# Designing a Minibinder against a GntR-Family Regulator

The target is a transcriptional regulator of the GntR family, a large group of bacterial DNA-binding proteins, from Roseobacteraceae. The sequence used may be one domain of it.

Target sequence: MTNAEDQPTAELTILQLLAGTVLDANQNITFQIFDILRDLIVSVRLRPGQRLSEKEIAAALCTSKTPVREAMIRLDEIKLVRIVPQSGTYVTKISVSRYRTACFIRLQLELGAVRGAALTPDPHQSIAVLDGILSQTAKAIAQEDDAAFCTLDDAFHRQLFIMAGFKDAWSTARRTQFDVNRVRHIRRMQRIITGPAQLADHQAIVDAIRAQDGARAEDALRAHIGDLDRQISALVRDDKMRGFIALEDSI

The binder is a 65-residue minibinder.

Starting design: MSFDFLDKFDYLDIVDDYAPSEFSEEDREKIRYALRRYGSSFYRDYLVGIEGMSEEEFDELLRSL

A model of the two together, with the target as the first chain:
Amino acid sequence: MTNAEDQPTAELTILQLLAGTVLDANQNITFQIFDILRDLIVSVRLRPGQRLSEKEIAAALCTSKTPVREAMIRLDEIKLVRIVPQSGTYVTKISVSRYRTACFIRLQLELGAVRGAALTPDPHQSIAVLDGILSQTAKAIAQEDDAAFCTLDDAFHRQLFIMAGFKDAWSTARRTQFDVNRVRHIRRMQRIITGPAQLADHQAIVDAIRAQDGARAEDALRAHIGDLDRQISALVRDDKMRGFIALEDSI
Amino acid sequence: MSFDFLDKFDYLDIVDDYAPSEFSEEDREKIRYALRRYGSSFYRDYLVGIEGMSEEEFDELLRSL
Repeated sequence: MTNAEDQPTAELTILQLLAGTVLDANQNITFQIFDILRDLIVSVRLRPGQRLSEKEIAAALCTSKTPVREAMIRLDEIKLVRIVPQSGTYVTKISVSRYRTACFIRLQLELGAVRGAALTPDPHQSIAVLDGILSQTAKAIAQEDDAAFCTLDDAFHRQLFIMAGFKDAWSTARRTQFDVNRVRHIRRMQRIITGPAQLADHQAIVDAIRAQDGARAEDALRAHIGDLDRQISALVRDDKMRGFIALEDSI
Repeated sequence: MSFDFLDKFDYLDIVDDYAPSEFSEEDREKIRYALRRYGSSFYRDYLVGIEGMSEEEFDELLRSL
């Protein structure tokens, strides 16, 4: 996995992506396969439209095809793969309608979280955590460590929910965010989004929270995430995104 | 317990919310899985480096599992 994570532009086979992965026989095998494949799909290491072979996955993970098929059924239920009878299993392309719904949910919840974070009494310890996340983000940018950058981006948004007292809402909302996260990873692969600009956006949010200014924090978050119309337009009008969008939603 | 929608931060929530003496066996199984899946170095860097857990507290967490 290390080499695959260090080659952001190279397409790797499923065998290369799973090389060295060892399942724990003492834990639910189907869940482990589901969890591994979900992460590869959401991080776009397995790309929209890519065909997946149950036989190759089973061989790579040193397991039988039964738990692999069970994991594929679960991935199909959450729309990360599509099982097409007599054709195969494919990583889904981005659905514009599902992306729109996820963007709406994210924006509304994040606005509530950032306002609540700015209204938190005595925020010193929580601000220190946010500052630590930004410091590590700057290091990840300098090292060109995209995986660390994406993890720290998630950590930043999670901390806003923690400060607002809604950590469980963040955890629940994450289950609606797979396509938002896939689009984020595609944009970074395509160099549409840059780390320094996102770090500056995060710093503006922290500054507003430090000032305990809820309206300023909301404005900074809107500037960072974008309104719904801008997010959808960026998806459907960008030629670099077109190949990742589902055919029924293509324009 | 379902692992269907848990990510590395959902497992972190267990450590954030509970002392090791409060972990259920299901919680311990989740934490052991997370350490294997995502690496103890990630959790050390986050819990110690960002959240301010002491190195001794992290080592005790590991020994409790």

Structures and outcomes here are all computed; no experiment stands behind them.

In the starting model, the binder lays an N-terminal loop and three helices across a mostly helical face of the target. In the loop, binder F3 rests on target F31, F5 on R175 and F178, and D7 forms a salt bridge with R174. Helix 1 places F9 against T151, D154, A155 and R158, while D13, D16 and D17 face the positive charges of R158 and K167. In helix 2, Y33 meets F31, Q32 and D35, and R37 pairs with D35 and D39. Helix 3 adds F42 on T151, Y46 on A155 and I50 on I133 and Q136.

Each candidate below applies its edits to the running best, the highest-scoring design so far, and scores are predictions of interface quality.

## 1. D7A and Y33K

Problem: The edits are D7A in the binder's loop and Y33K in helix 2. How does the candidate compare with the starting design?

Solution: It scores far below, so the starting design remains the running best. D7 had a salt bridge with target R174, and Y33 touched F31 and Q32 and hydrogen-bonded to D35. With both edits, the model finds no placement it trusts. Alanine has no charge to offer R174, which may contribute, but the two edits are not separated.

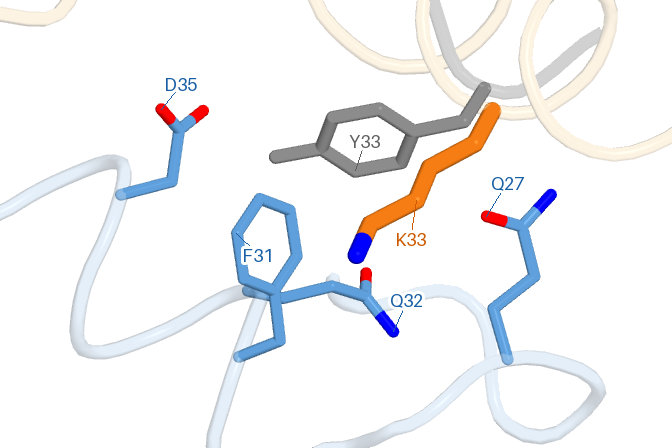
Y33K, with the old side chain in gray, the new one in orange and target residues Q27, F31, Q32 and D35 in blue, laid onto the earlier design's pose. Dashes in these pictures mark polar contacts in a single prediction; some don't hold up in repeat predictions, and the text doesn't count them.

## 2. D16E and R36H

Problem: D16E keeps an acid in helix 1, and R36H swaps one basic side chain for another in helix 2. What do they do together?

Solution: The candidate scores above the starting design and becomes the running best. D16 bridged only target R158; E16 bridges both R158 and K167, perhaps because glutamate is longer. R36 lay against D24, and H36 keeps that contact while its side chain hydrogen-bonds to the backbone of V22. Elsewhere, K8 loses its hydrogen bond to T151 and Y38 loses one to D35. Which edit matters more is unknown.

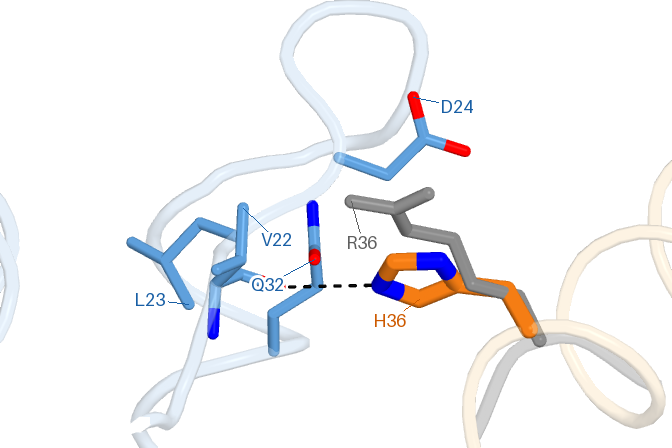
R36H beside target residues V22, L23, D24 and Q32.

## 3. Y18K and I31M

Problem: Y18K lies in the loop after helix 1 and I31M in helix 2. Neither original residue holds a steady contact with the target. Can such edits move the score?

Solution: They can: this candidate scores above the running best and replaces it. Yet K18 and M31 make no steady target contact either, and two contacts elsewhere disappear, F3 with R74 and Y33 with F31. The contacts therefore do not explain the gain.

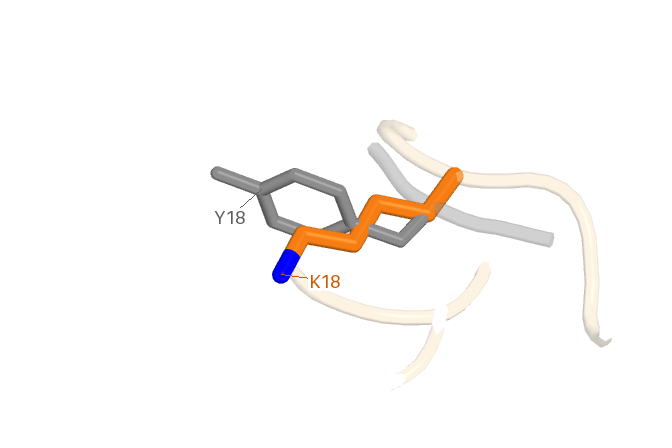
Y18K, with no target residue close enough to be drawn.

## 4. L6E, D13E, D17L and R37Y

Problem: Four edits arrive at once: L6E in the loop, D13E and D17L in helix 1, and R37Y in helix 2. What becomes of the interface?

Solution: The score falls far below the running best, which stays in place. Before the edits, the backbone of L6 hydrogen-bonded to target R38, D13 bridged R158 and K167, D17 bridged K167, and R37 lay on I36 and bridged D39. Afterwards, no dependable pose emerges. Tyrosine cannot supply the positive charge that R37 offered D39, a plausible factor, though any of the four could be responsible.

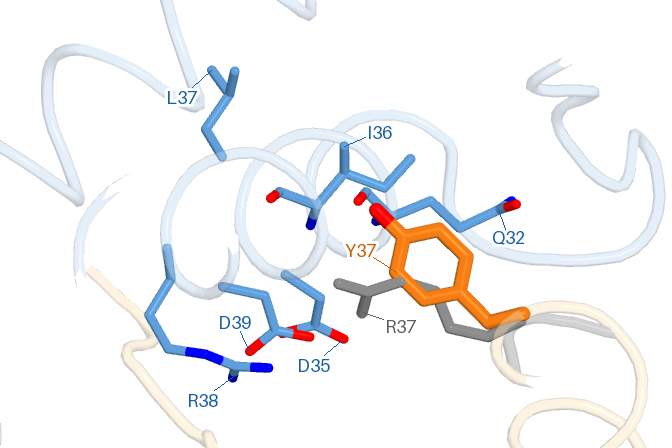
R37Y laid onto the earlier design's pose, with target residues Q32, D35, I36, L37, R38 and D39.

## 5. L6Y and F9L

Problem: L6Y puts an aromatic ring in the loop, and F9L takes one away from helix 1. Where does the balance fall?

Solution: The candidate scores level with the running best and is not carried forward. Y6 keeps the backbone hydrogen bond to target R38 and adds contact with F31. L9 still touches D154, A155 and R158 but gives up W170 and R174. M1, F5 and K8 also gain contacts, with F31, R174 and T151. Leucine remains hydrophobic, which may be why the exchange is tolerated, unless gains elsewhere cover a loss.

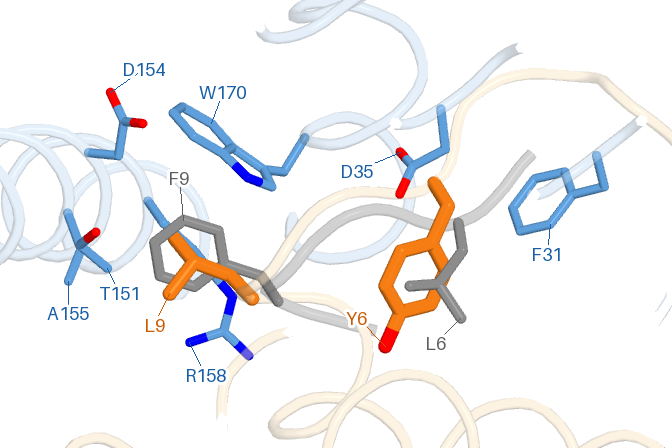
F9L and L6Y with target residues F31, D35, T151, D154, A155, R158 and W170.

## 6. E16D and H36R

Problem: E16D and H36R restore the starting residues at these two positions in helices 1 and 2, while K18 and M31 stay. Does the candidate hold its level?

Solution: It scores below the running best, which is kept. D16 bridges target R158 but no longer K167, and R36 stays against D24 without the hydrogen bond to the backbone of V22. Fewer polar links probably account for the drop. This mirrors the second candidate, but the positions again change together, so their shares remain unknown.

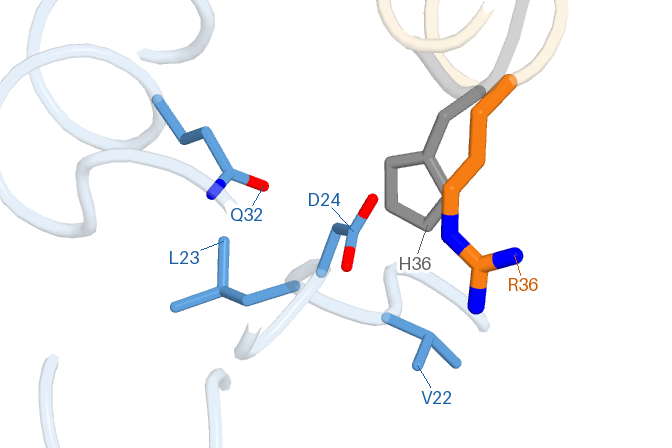
H36R beside target residues V22, L23, D24 and Q32.

## 7. L12R and E51N

Problem: L12R introduces a positive charge in helix 1, and E51N removes a negative one in helix 3. Both original residues touch the target only lightly. What follows?

Solution: The candidate scores far below the running best, which stands. L12 had grazed target R158 and E51 had grazed V129; now the binder has no reliable placement. An arginine at position 12 would bring like charge towards R158, a likely source of trouble, although E51N cannot be excluded.

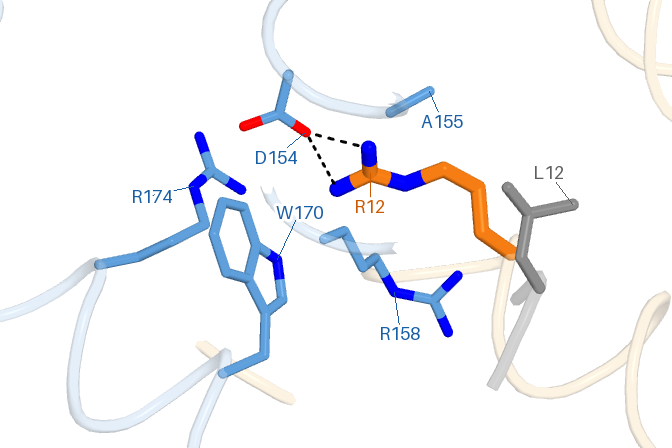
L12R with target residues D154, A155, R158, W170 and R174.

## 8. F9R and R37L

Problem: F9R exchanges a ring for a charge in helix 1, while R37L exchanges a charge for a hydrophobic chain in helix 2. What is the result?

Solution: The score lands far below, and the running best is unchanged. F9 had rested on target D154, A155, R158, W170 and R174, and R37 on I36 with a salt bridge to D39. The edited binder cannot be placed with confidence. Losing the hydrophobic side chain at position 9 may weigh heavily, but R37L also discards a charge pair.

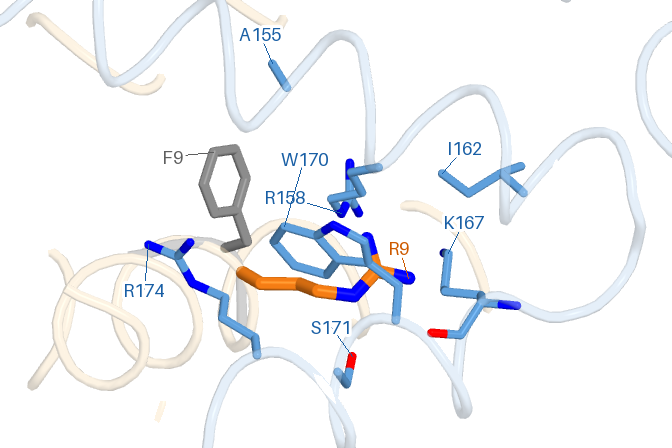
F9R laid onto the earlier design's pose, with target residues A155, R158, I162, K167, W170, S171 and R174.

## 9. R37G and Y46K

Problem: R37G strips a side chain from helix 2, and Y46K turns an aromatic residue of helix 3 into a basic one. How does the candidate fare?

Solution: Far below the running best, which carries on. R37 had touched target I36 and bridged D39, and Y46 had covered I133 and A155. Neither set of contacts can be relied on afterwards, as the pose is uncertain. Glycine has nothing with which to answer D39, which may be part of the cause; Y46K may be another.

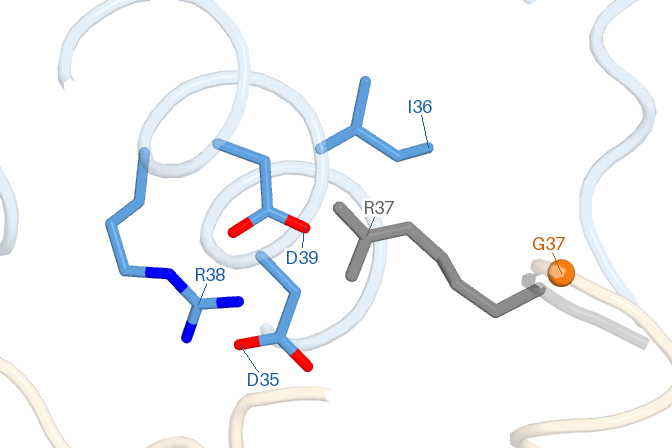
R37G laid onto the earlier design's pose, with target residues D35, I36, R38 and D39.

## 10. F9Q and Y33E

Problem: F9Q in helix 1 and Y33E in helix 2 both replace rings with polar chains. Can polarity stand in for them?

Solution: Not in this pairing: the candidate scores far below the running best, which remains. F9 had spread over target D154, A155, R158, W170 and R174; Y33 had touched Q27 and Q32 and hydrogen-bonded to D35. The model now commits to no pose. At position 33, glutamate would set a negative charge near that of D35, a probable penalty, but F9Q could equally be at fault.

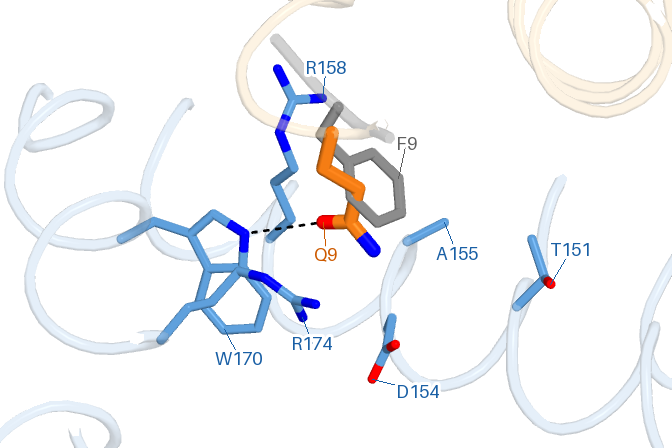
F9Q with target residues T151, D154, A155, R158, W170 and R174.

## 11. D7E and Y46F

Problem: D7E lengthens an acid in the loop, and Y46F removes only a hydroxyl in helix 3. Do such small edits register?

Solution: Hardly: the candidate scores about level, and the running best is retained. E7 swaps the salt bridge with target R174 for one with R38, but sits near the like charges of D35 and D39. F46 keeps the contacts of Y46 with I133 and A155, and F3 gains F34. The retained acid and ring plausibly explain the near tie.

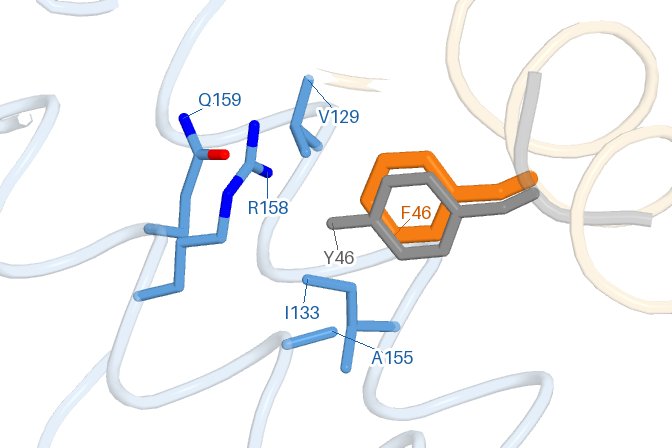
Y46F with target residues V129, I133, A155, R158 and Q159.

## 12. F5Y, K8R, D13A and E51L

Problem: The edits are F5Y in the loop, K8R and D13A in helix 1, and E51L in helix 3. What is their combined effect?

Solution: The candidate scores above the running best and takes its place. Y5 only grazes target F31 and R38, where F5 had covered R38, R175 and F178. R8 lies against T151, to which K8 had hydrogen-bonded. A13 gives up the salt bridges to R158 and K167, while L51 settles on V129, which E51 had merely brushed. M1 gains F31, and F3 gains T30 and F34; F9 loses W170, Y38 its bond to D39, and I50 its contact with G132. The hydrophobic match of L51 with V129 may help, but no single edit can be credited.

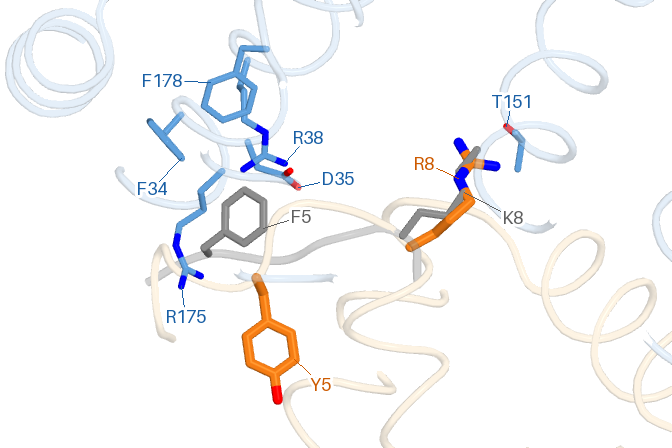
F5Y and K8R with target residues F34, D35, R38, T151, R175 and F178.

## 13. D4A and A13P

Problem: D4A removes a loop acid, and A13P puts proline into helix 1. Where does this leave the score?

Solution: Below the running best, which is kept. D4 had lightly met target R175, and A4 touches S171 and R175 just as weakly. P13 gains a firmer contact with K167, and L12 gains R158, but L6 loses R38 and Y46 loses A155. The contacts give a mixed picture; losing a negative charge near R175 may add to the decline.

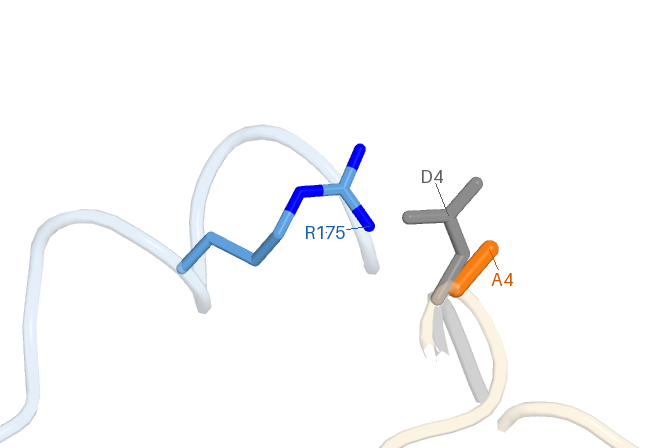
D4A beside target residue R175.

## 14. S2P, D7K, Y11F and E16P

Problem: S2P and D7K fall in the loop, Y11F and E16P in helix 1. What does the candidate gain or lose?

Solution: It scores far below the running best, which does not change. S2 and Y11 had only brushed target F31, but D7 bridged R174, and E16 bridged R158 and K167. No trustworthy pose survives. Lysine at position 7 would face R174 with like charge, a reasonable suspect among four inseparable edits.

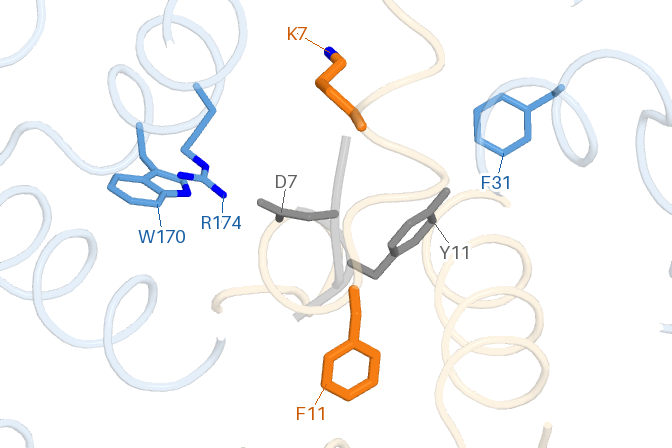
Y11F and D7K laid onto the earlier design's pose, with target residues F31, W170 and R174.

## 15. R8L and F42W

Problem: R8L makes a basic position in helix 1 hydrophobic, and F42W enlarges a ring in helix 3. Is the exchange worthwhile?

Solution: The candidate scores far below, leaving the running best as it was. L8 only skims target T151, which R8 had covered. W42 keeps T151 and adds L152, yet L6 loses its contacts with R38, R174 and R175. That retreat of L6 may underlie the fall, though neither edit can be singled out.

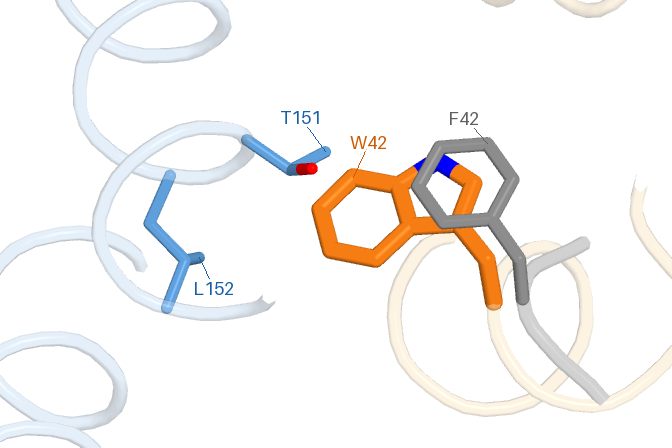
F42W beside target residues T151 and L152.

## The final design

The overall best is the twelfth candidate, which scores far above the starting design and has a confidently predicted interface.

Final design: MSFDYLDRFDYLAIVEDKAPSEFSEEDREKMRYALHRYGSSFYRDYLVGILGMSEEEFDELLRSL

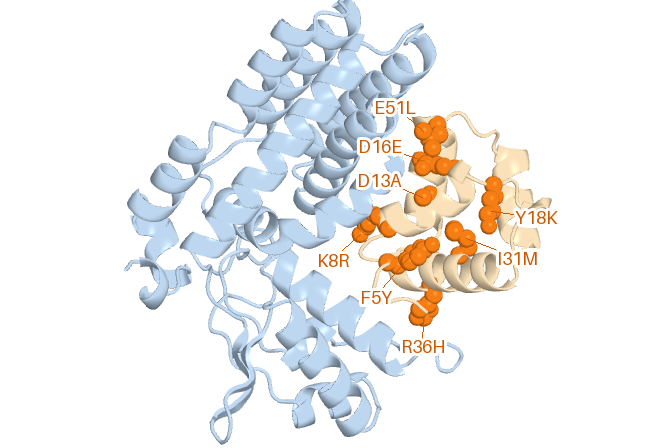
The whole final complex, with the target in pale blue, the binder in pale orange and the side chains that differ from the start as orange spheres.

## What this target wants from a binder

The predictions favor matching charge with opposite charge. Target R174 calls for an acid at binder position 7: aspartate and glutamate both hold up, while alanine and lysine appear only in failing combinations. Near R158 and K167, glutamate at position 16 looks preferable to aspartate, though it was always tested alongside other edits. Position 13 can apparently do without its acid. Across from D35 and D39, arginine at position 37 seems valuable, since tyrosine, leucine and glycine all accompany steep falls.

Between these charges, the target favors hydrophobic and aromatic cover. Position 9 suits phenylalanine, or perhaps leucine, but not arginine or glutamine. Position 33 appears to want tyrosine, and position 46 an aromatic ring, with or without the hydroxyl. Leucine at position 51 can reach V129, and histidine at position 36 can add a bond to the backbone of V22.

The predictions advise against basic residues near R158 and R174, acids near D35, and polar replacements for the buried-looking rings. Most edits came in groups, so these are leanings for single positions, and whether any of these designs truly binds remains unknown.